Reshaping an antibody against a Vibrio NIPSNAP protein

The starting design is an antibody Fv that lies across the beta strands of its target, a NIPSNAP domain-containing protein from Vibrio.

Target sequence: MEVIMLYRIDPEKDLMFAREFLDKPLGSPSPGLSRVLNRMRYDPTGHQLFILTKVPFKEFVLVEMPPEREKPLVYMEEFQFSSIEEAEVELFKMRWKALTGKDLEAQLSE

Starting design: VH: QVQLVQSGAEVKKPGASVKVSCKASGYTFDNYDISWVRQAPGQGIEWMGWISNIFGSTNYAQKVQGRVTMTTDRSTSTAYMDLRSLRSDDTAVYYCARVRIDIDGEYLYMTLDSVWGQGTTVTVSS VL: DVVMTQSPLSLPVTLGQPASISCRSSQSVEMFNGVTLLNWFQQRPGQSPRRLIYKVSNRDSGVPDRFSGSGSGTDFTLKISRVEAEDVGFYYCMQDYELPLTFGGGTKVEIK

Predicted starting complex, target first:
Amino acid sequence: MEVIMLYRIDPEKDLMFAREFLDKPLGSPSPGLSRVLNRMRYDPTGHQLFILTKVPFKEFVLVEMPPEREKPLVYMEEFQFSSIEEAEVELFKMRWKALTGKDLEAQLSE
Amino acid sequence: QVQLVQSGAEVKKPGASVKVSCKASGYTFDNYDISWVRQAPGQGIEWMGWISNIFGSTNYAQKVQGRVTMTTDRSTSTAYMDLRSLRSDDTAVYYCARVRIDIDGEYLYMTLDSVWGQGTTVTVSS
Amino acid sequence: DVVMTQSPLSLPVTLGQPASISCRSSQSVEMFNGVTLLNWFQQRPGQSPRRLIYKVSNRDSGVPDRFSGSGSGTDFTLKISRVEAEDVGFYYCMQDYELPLTFGGGTKVEIK
């Protein structure tokens, strides 16, 4: 565990980077978006979220890996997608809400 | 000792059916998918299909679509491949192979493992 | 379907000499994250196939370091730095990038 404080995503200031990601999920991120994404990939509980290619280029599903090595993967079948872009966007929205408490779609409608 | 052990050789006539079994041991059967391939005499390897213990689904190669059924029995850790309406060009060695999930970055993908059955020779002759 | 084309079909080699097998895919087998899903299998006489190499260049557990894989785009190579008698058999490239899974036609390695 680092003693240095983790970057705290600001749901107002960083909203521009959320817009950037949703516009081009597979694009090269700006430095600001990169900082947001790097924060999102860190989970202090040790749980990790992955995108599984269930059917190559056609079906994707979110998968949770528990921190305990002996526990099996958890396939989140309610979160299935027909494109990688959709999967990336939904994963981003889940992480945004988890880290900021804000519903990203609601923010973008304001 | 992770292994897949297949049922014995079969000799069949055209029009018959064959059911090959593939019993898993040494790992948690439910956490891995099974793929089936075959190899005709003197030929390369042809993929036949894939059954998912994880998702409860099947995907069959188009050449055998409609003639093949793949199933699993979780209570016995056994996969089955049932091929119907046999033809002489179905003569082959049939293999089951374990499918595992590999990690790369933030993505998971399914891939054929090094864990294969010993093969089951099916001969179709009149 | 991704067509995998191997050459040569037959490769007689003197013991202790290098061997090189080529595989070409009819399209890219690279995932959106840059990972290339190209594998090599060995089938010794009378045995089932076993995986030697995955993701182009990674040796599977227990595979001797005389086996190496390389390549990019649609062109891939398996090399055996010094062929041993136990290396006799068929070698297949295979893609697990999309269904149906497809194998190359095979290369027979034999001692001359």

The heavy-chain CDR3 loop pairs backbone to backbone with the target strand carrying Ile51 and Thr53. Heavy-chain CDR2 covers the surface around target Tyr75, while light-chain loops reach target Phe57, Phe60 and Ile84. Residues are numbered sequentially along each chain. All structures and outcomes here are computed predictions, not measurements.

Round 1 puts glutamate in place of heavy-chain Ile101, asparagine in place of heavy-chain Glu106 and glutamine in place of light-chain Glu98. Where these substitutions are made, predicted affinity falls sharply. Ile101 rests against target Leu52, Leu73 and Tyr75, a greasy patch that probably suits a charge poorly, and glutamate makes no lasting contact. Asn106 trades salt bridges with target Arg41 and Arg95 for hydrogen bonds to Glu88 and Arg95. Gln98 loses only a faint touch on target Pro56.

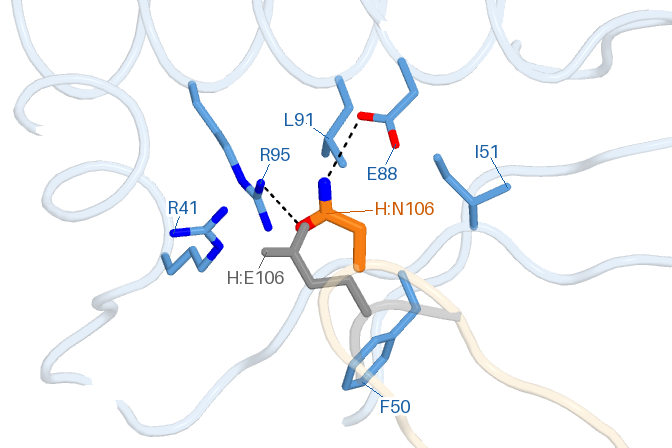
Asparagine (orange) in place of heavy-chain Glu106 (gray), with target residues including Arg41, Glu88 and Arg95 in blue. Here and below, any dashes link polar atoms that lie close in one sampled model; a bond that most other predictions lack is treated as absent in the text.

With glycine in place of heavy-chain Ile103, threonine in place of heavy-chain Tyr107 and tryptophan in place of light-chain Tyr97, modelled binding is greatly reduced from the start. Glycine gives up target Phe50 and Met65. Tyr107 lies against target Ile51, Ile84 and Glu88 and hydrogen-bonds to that glutamate, whereas the short threonine only grazes Phe50 and Ile51. Tryptophan still meets target Phe57, so the heavy-chain losses are the likelier cause.

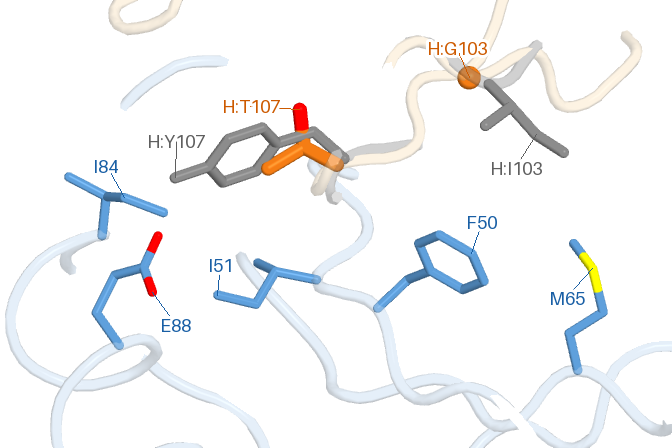
Threonine in place of heavy-chain Tyr107 and glycine in place of heavy-chain Ile103, near target Phe50, Met65 and Glu88.

Putting serine in place of heavy-chain Tyr107 and glutamine in place of light-chain Tyr97 is expected to make binding far weaker. Polar side chains replace the rings that met target Ile51, Ile84 and Phe57. The antibody can no longer be placed reliably, so the new contacts are unknown.

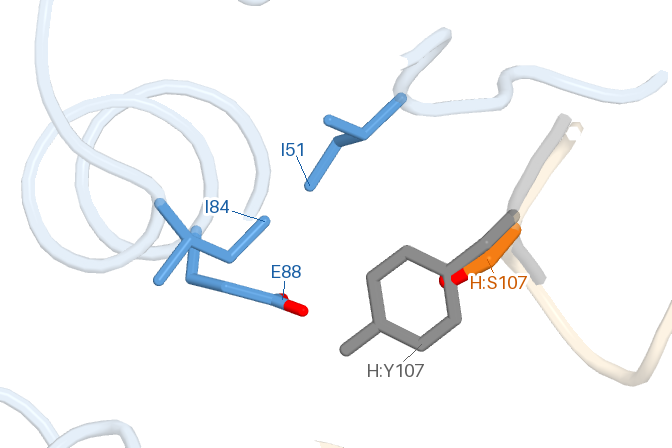
Serine in place of heavy-chain Tyr107, with target Ile51, Ile84 and Glu88.

Consider valine in place of both heavy-chain Phe55 and Ile101, which is predicted to worsen binding. The phenylalanine spans target Leu52, Lys54, Val61, Tyr75 and Glu77, but Val55 reaches only Tyr75. Val101 just brushes target Leu73. Both positions stay hydrophobic, suggesting that size matters too.

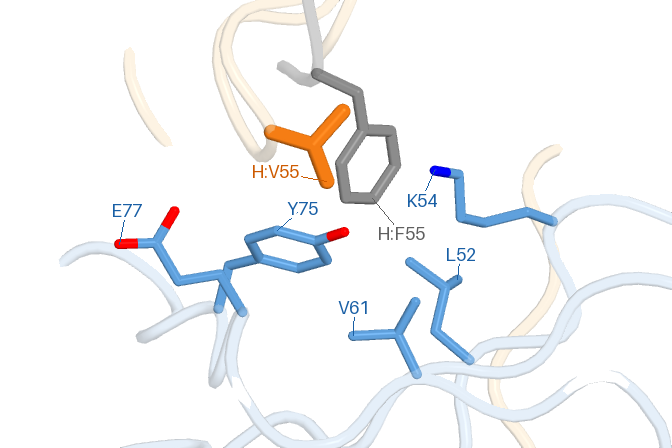
Valine in place of heavy-chain Phe55, with target Leu52, Val61 and Tyr75.

Round 5 concerns leucine in place of heavy-chain Tyr107 and histidine in place of light-chain Phe32: computed binding worsens. Leucine keeps target Ile51 but loses Ile84 and Glu88. Histidine retains target Ile84, exchanges Phe60 for Leu26 and makes its own hydrogen bond to Glu88, apparently too little compensation. The starting design remains the current lead.

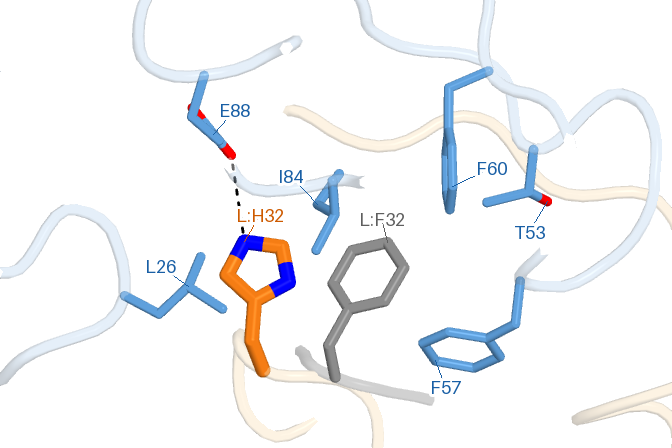
Histidine in place of light-chain Phe32, with target Leu26, Phe60, Ile84 and Glu88.

Where valine stands in place of heavy-chain Ile103 and glutamine in place of heavy-chain Glu106, predicted affinity climbs. Valine keeps target Phe50 and lets go of Met65. Glutamine still leans on target Arg41, but both salt bridges and the backbone hydrogen bond to Ile51 disappear. These losses don't explain the gain, though they suggest the charge at 106 is dispensable. Both substitutions enter the current lead.

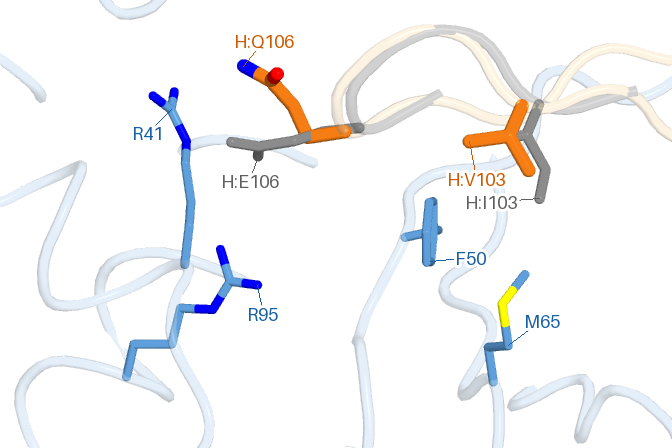
Glutamine in place of heavy-chain Glu106 and valine in place of heavy-chain Ile103, with target Arg41, Phe50, Met65 and Arg95.

With methionine in place of heavy-chain Ile54 and leucine in place of light-chain Phe32, binding is predicted to drop steeply. In the current lead these positions touch target Tyr75 and Ile84, respectively. The variant has no dependable placement, but since both replacements are hydrophobic, shape may be the problem.

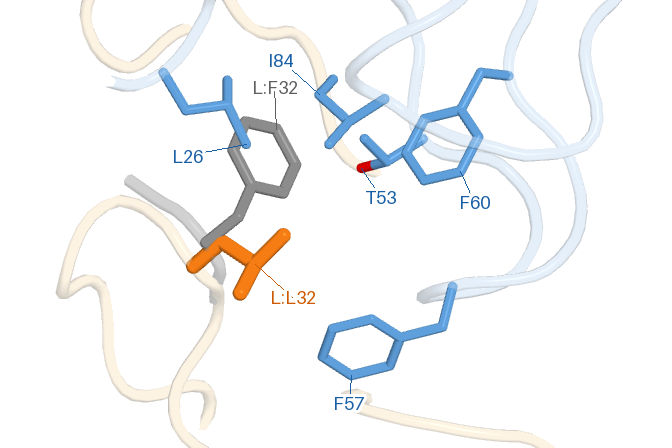
Leucine in place of light-chain Phe32, with target Leu26, Phe60 and Ile84.

Introducing asparagine in place of heavy-chain Tyr107 and valine in place of heavy-chain Leu108 makes modelled binding much weaker. Leu108 nestles among target Phe50, Leu52 and Val63 while its backbone hydrogen-bonds to Ile51 and Thr53. Shortening it and its neighbor plausibly undermines the strand pairing, although the resulting complex is too uncertain to show this.

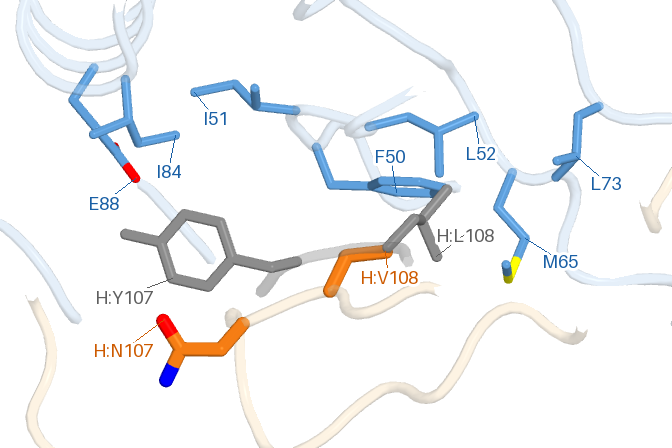
Valine in place of heavy-chain Leu108 and asparagine in place of heavy-chain Tyr107, with target Phe50, Ile51, Leu52 and Glu88.

Take glycine in place of Asn59, methionine in place of Tyr107 and asparagine in place of Leu108, all heavy-chain substitutions, which together greatly worsen predicted binding. Asn59 has no stable target contact to lose. Methionine lacks the hydroxyl that bonds to target Glu88, and asparagine brings a polar amide to leucine's hydrophobic seat. Either could be responsible, but no trustworthy arrangement emerges.

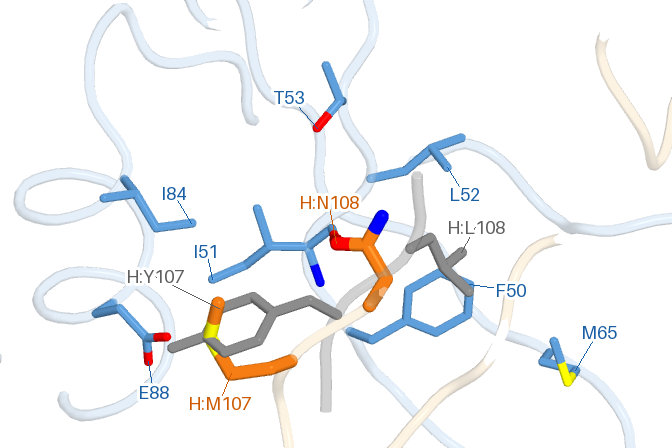
Asparagine in place of heavy-chain Leu108 and methionine in place of heavy-chain Tyr107, with target Phe50, Leu52 and Glu88.

Round 10 brings isoleucine in place of heavy-chain Trp50 and tyrosine in place of heavy-chain Ile54: computed binding worsens severely. Trp50 touches target Val55, and Ile54 touches Tyr75. Shrinking one while enlarging the other may spoil the fit of CDR2, though where the new side chains sit is unresolved.

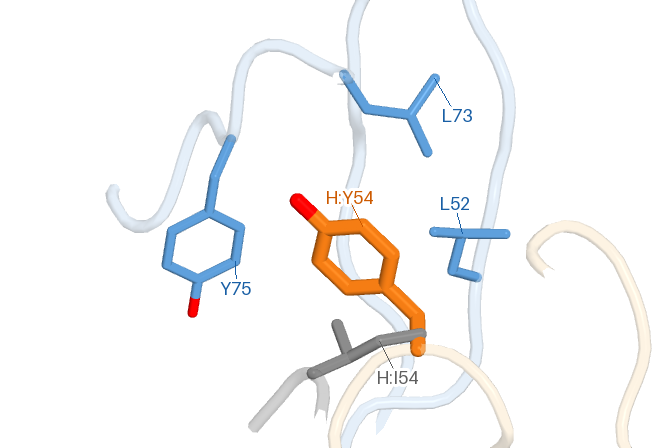
Tyrosine in place of heavy-chain Ile54, with target Leu52, Leu73 and Tyr75.

Where glutamine goes in place of heavy-chain Phe55 and histidine in place of light-chain Met31, expected affinity declines. Glutamine keeps target Lys54 and Tyr75 but loses Leu52 and Val61, nonpolar partners that probably prefer the ring. Histidine meets target Thr53 more fully than methionine does, without rescuing the pair.

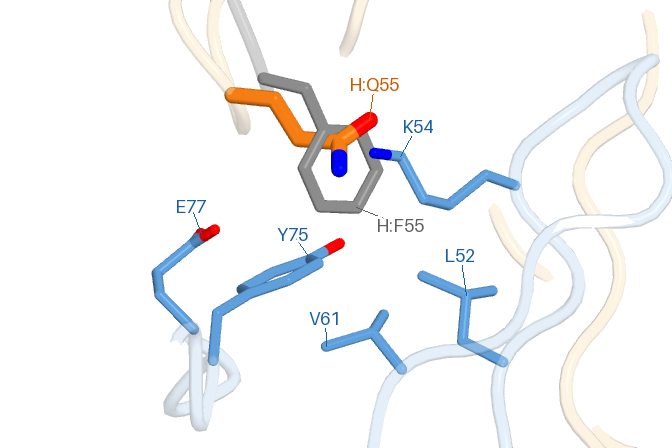
Glutamine in place of heavy-chain Phe55, with target Leu52, Lys54, Val61 and Tyr75.

With glycine in place of heavy-chain Asp30 and tyrosine in place of light-chain Leu101, predicted binding is enhanced. Neither position holds the target before or after. Elsewhere, heavy-chain Gln106 gains the backbone hydrogen bond to target Ile51, and light-chain Leu99 reaches target Pro56, so the effect may come indirectly through loop positioning. Both substitutions join the current lead.

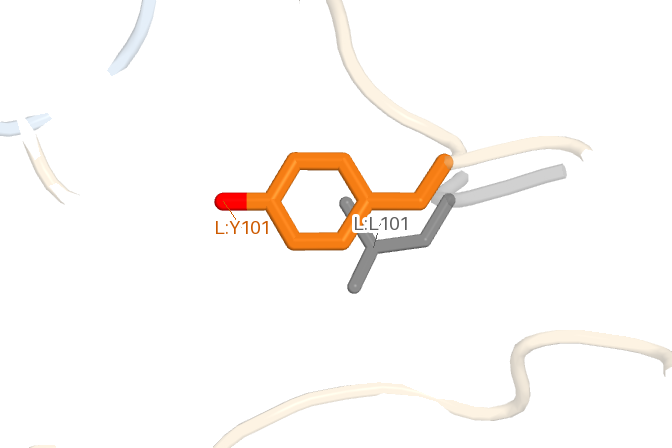
Tyrosine in place of light-chain Leu101, with no target residue near enough to draw.

Adding tyrosine in place of heavy-chain Phe55 and asparagine in place of heavy-chain Ser57 is expected to weaken binding greatly. Tyrosine retains target Lys54, Tyr75 and Glu77 but loses Leu52 and Val61, perhaps because its hydroxyl displaces the ring. Heavy-chain Ile101 also comes off target Tyr75. Position 57 merely skims target Lys54 either way.

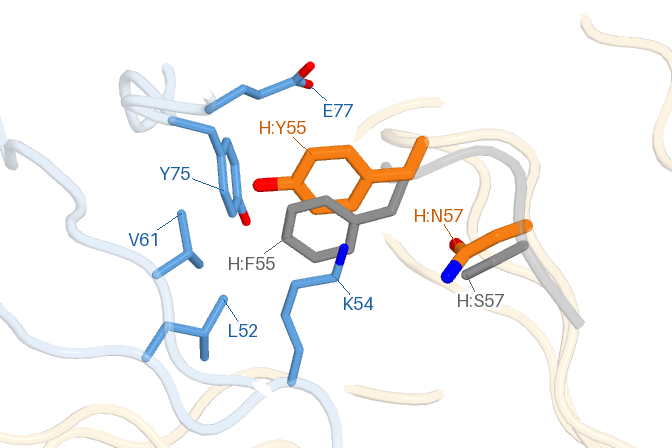
Tyrosine in place of heavy-chain Phe55 and asparagine in place of heavy-chain Ser57, with target Leu52, Lys54 and Val61.

Consider aspartate in place of Met31, glutamate in place of Asp96 and glutamine in place of Glu98, all light-chain substitutions, which together improve modelled binding. Position 31 loses a glancing contact with target Thr53, position 96 stays off the target, and Gln98 rests on target Phe57 as glutamate does. Heavy-chain Ile101 loses target Leu52, and light-chain Leu99 loses target Pro56. The contacts offer no clear reason for the gain, but all three substitutions are kept.

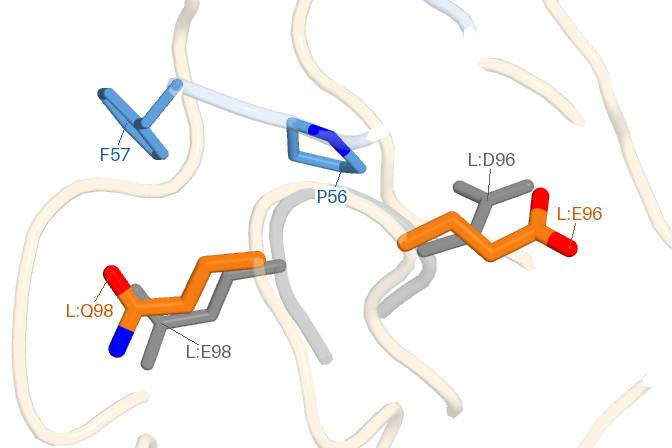
Glutamine in place of light-chain Glu98 and glutamate in place of light-chain Asp96, with target Pro56 and Phe57.

This is the best design overall, predicted to bind far better than the start, with a confidently modelled interface. It carries heavy-chain Gly30, Val103 and Gln106, and light-chain Asp31, Glu96, Gln98 and Tyr101.

Final design: VH: QVQLVQSGAEVKKPGASVKVSCKASGYTFGNYDISWVRQAPGQGIEWMGWISNIFGSTNYAQKVQGRVTMTTDRSTSTAYMDLRSLRSDDTAVYYCARVRIDVDGQYLYMTLDSVWGQGTTVTVSS VL: DVVMTQSPLSLPVTLGQPASISCRSSQSVEDFNGVTLLNWFQQRPGQSPRRLIYKVSNRDSGVPDRFSGSGSGTDFTLKISRVEAEDVGFYYCMQEYQLPYTFGGGTKVEIK

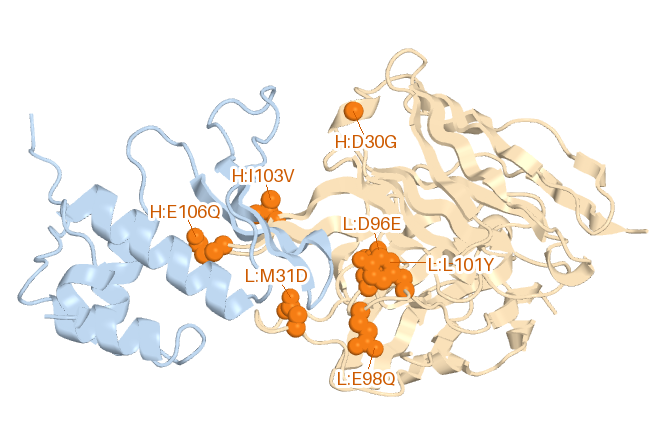
The whole final complex, target pale blue and antibody pale orange, with side chains that differ from the start as orange spheres.

For this target, the predictions favor a heavy-chain CDR3 that pairs with the strand at target Ile51 and Thr53 and covers the nonpolar surface around it. That means heavy-chain tyrosine at 107 to reach target Ile84 and Glu88, leucine at 108 against target Phe50, Leu52 and Val63, and isoleucine at 101 beside target Leu73. Heavy-chain 103 can be as small as valine, and 106 can be neutral.

They also favor phenylalanine at heavy-chain 55, where every replacement tried loses target Leu52 and Val61. Heavy-chain Trp50, Ile54 and Met110 and light-chain Phe32 and Tyr97 complete the hydrophobic footprint. Because substitutions always come in groups, each preference is an inference. The pattern argues against shrinking heavy-chain 55, 101, 107 or 108 or making them more polar, and for seeking gains through conservative changes and positions at or beyond the edge of the interface.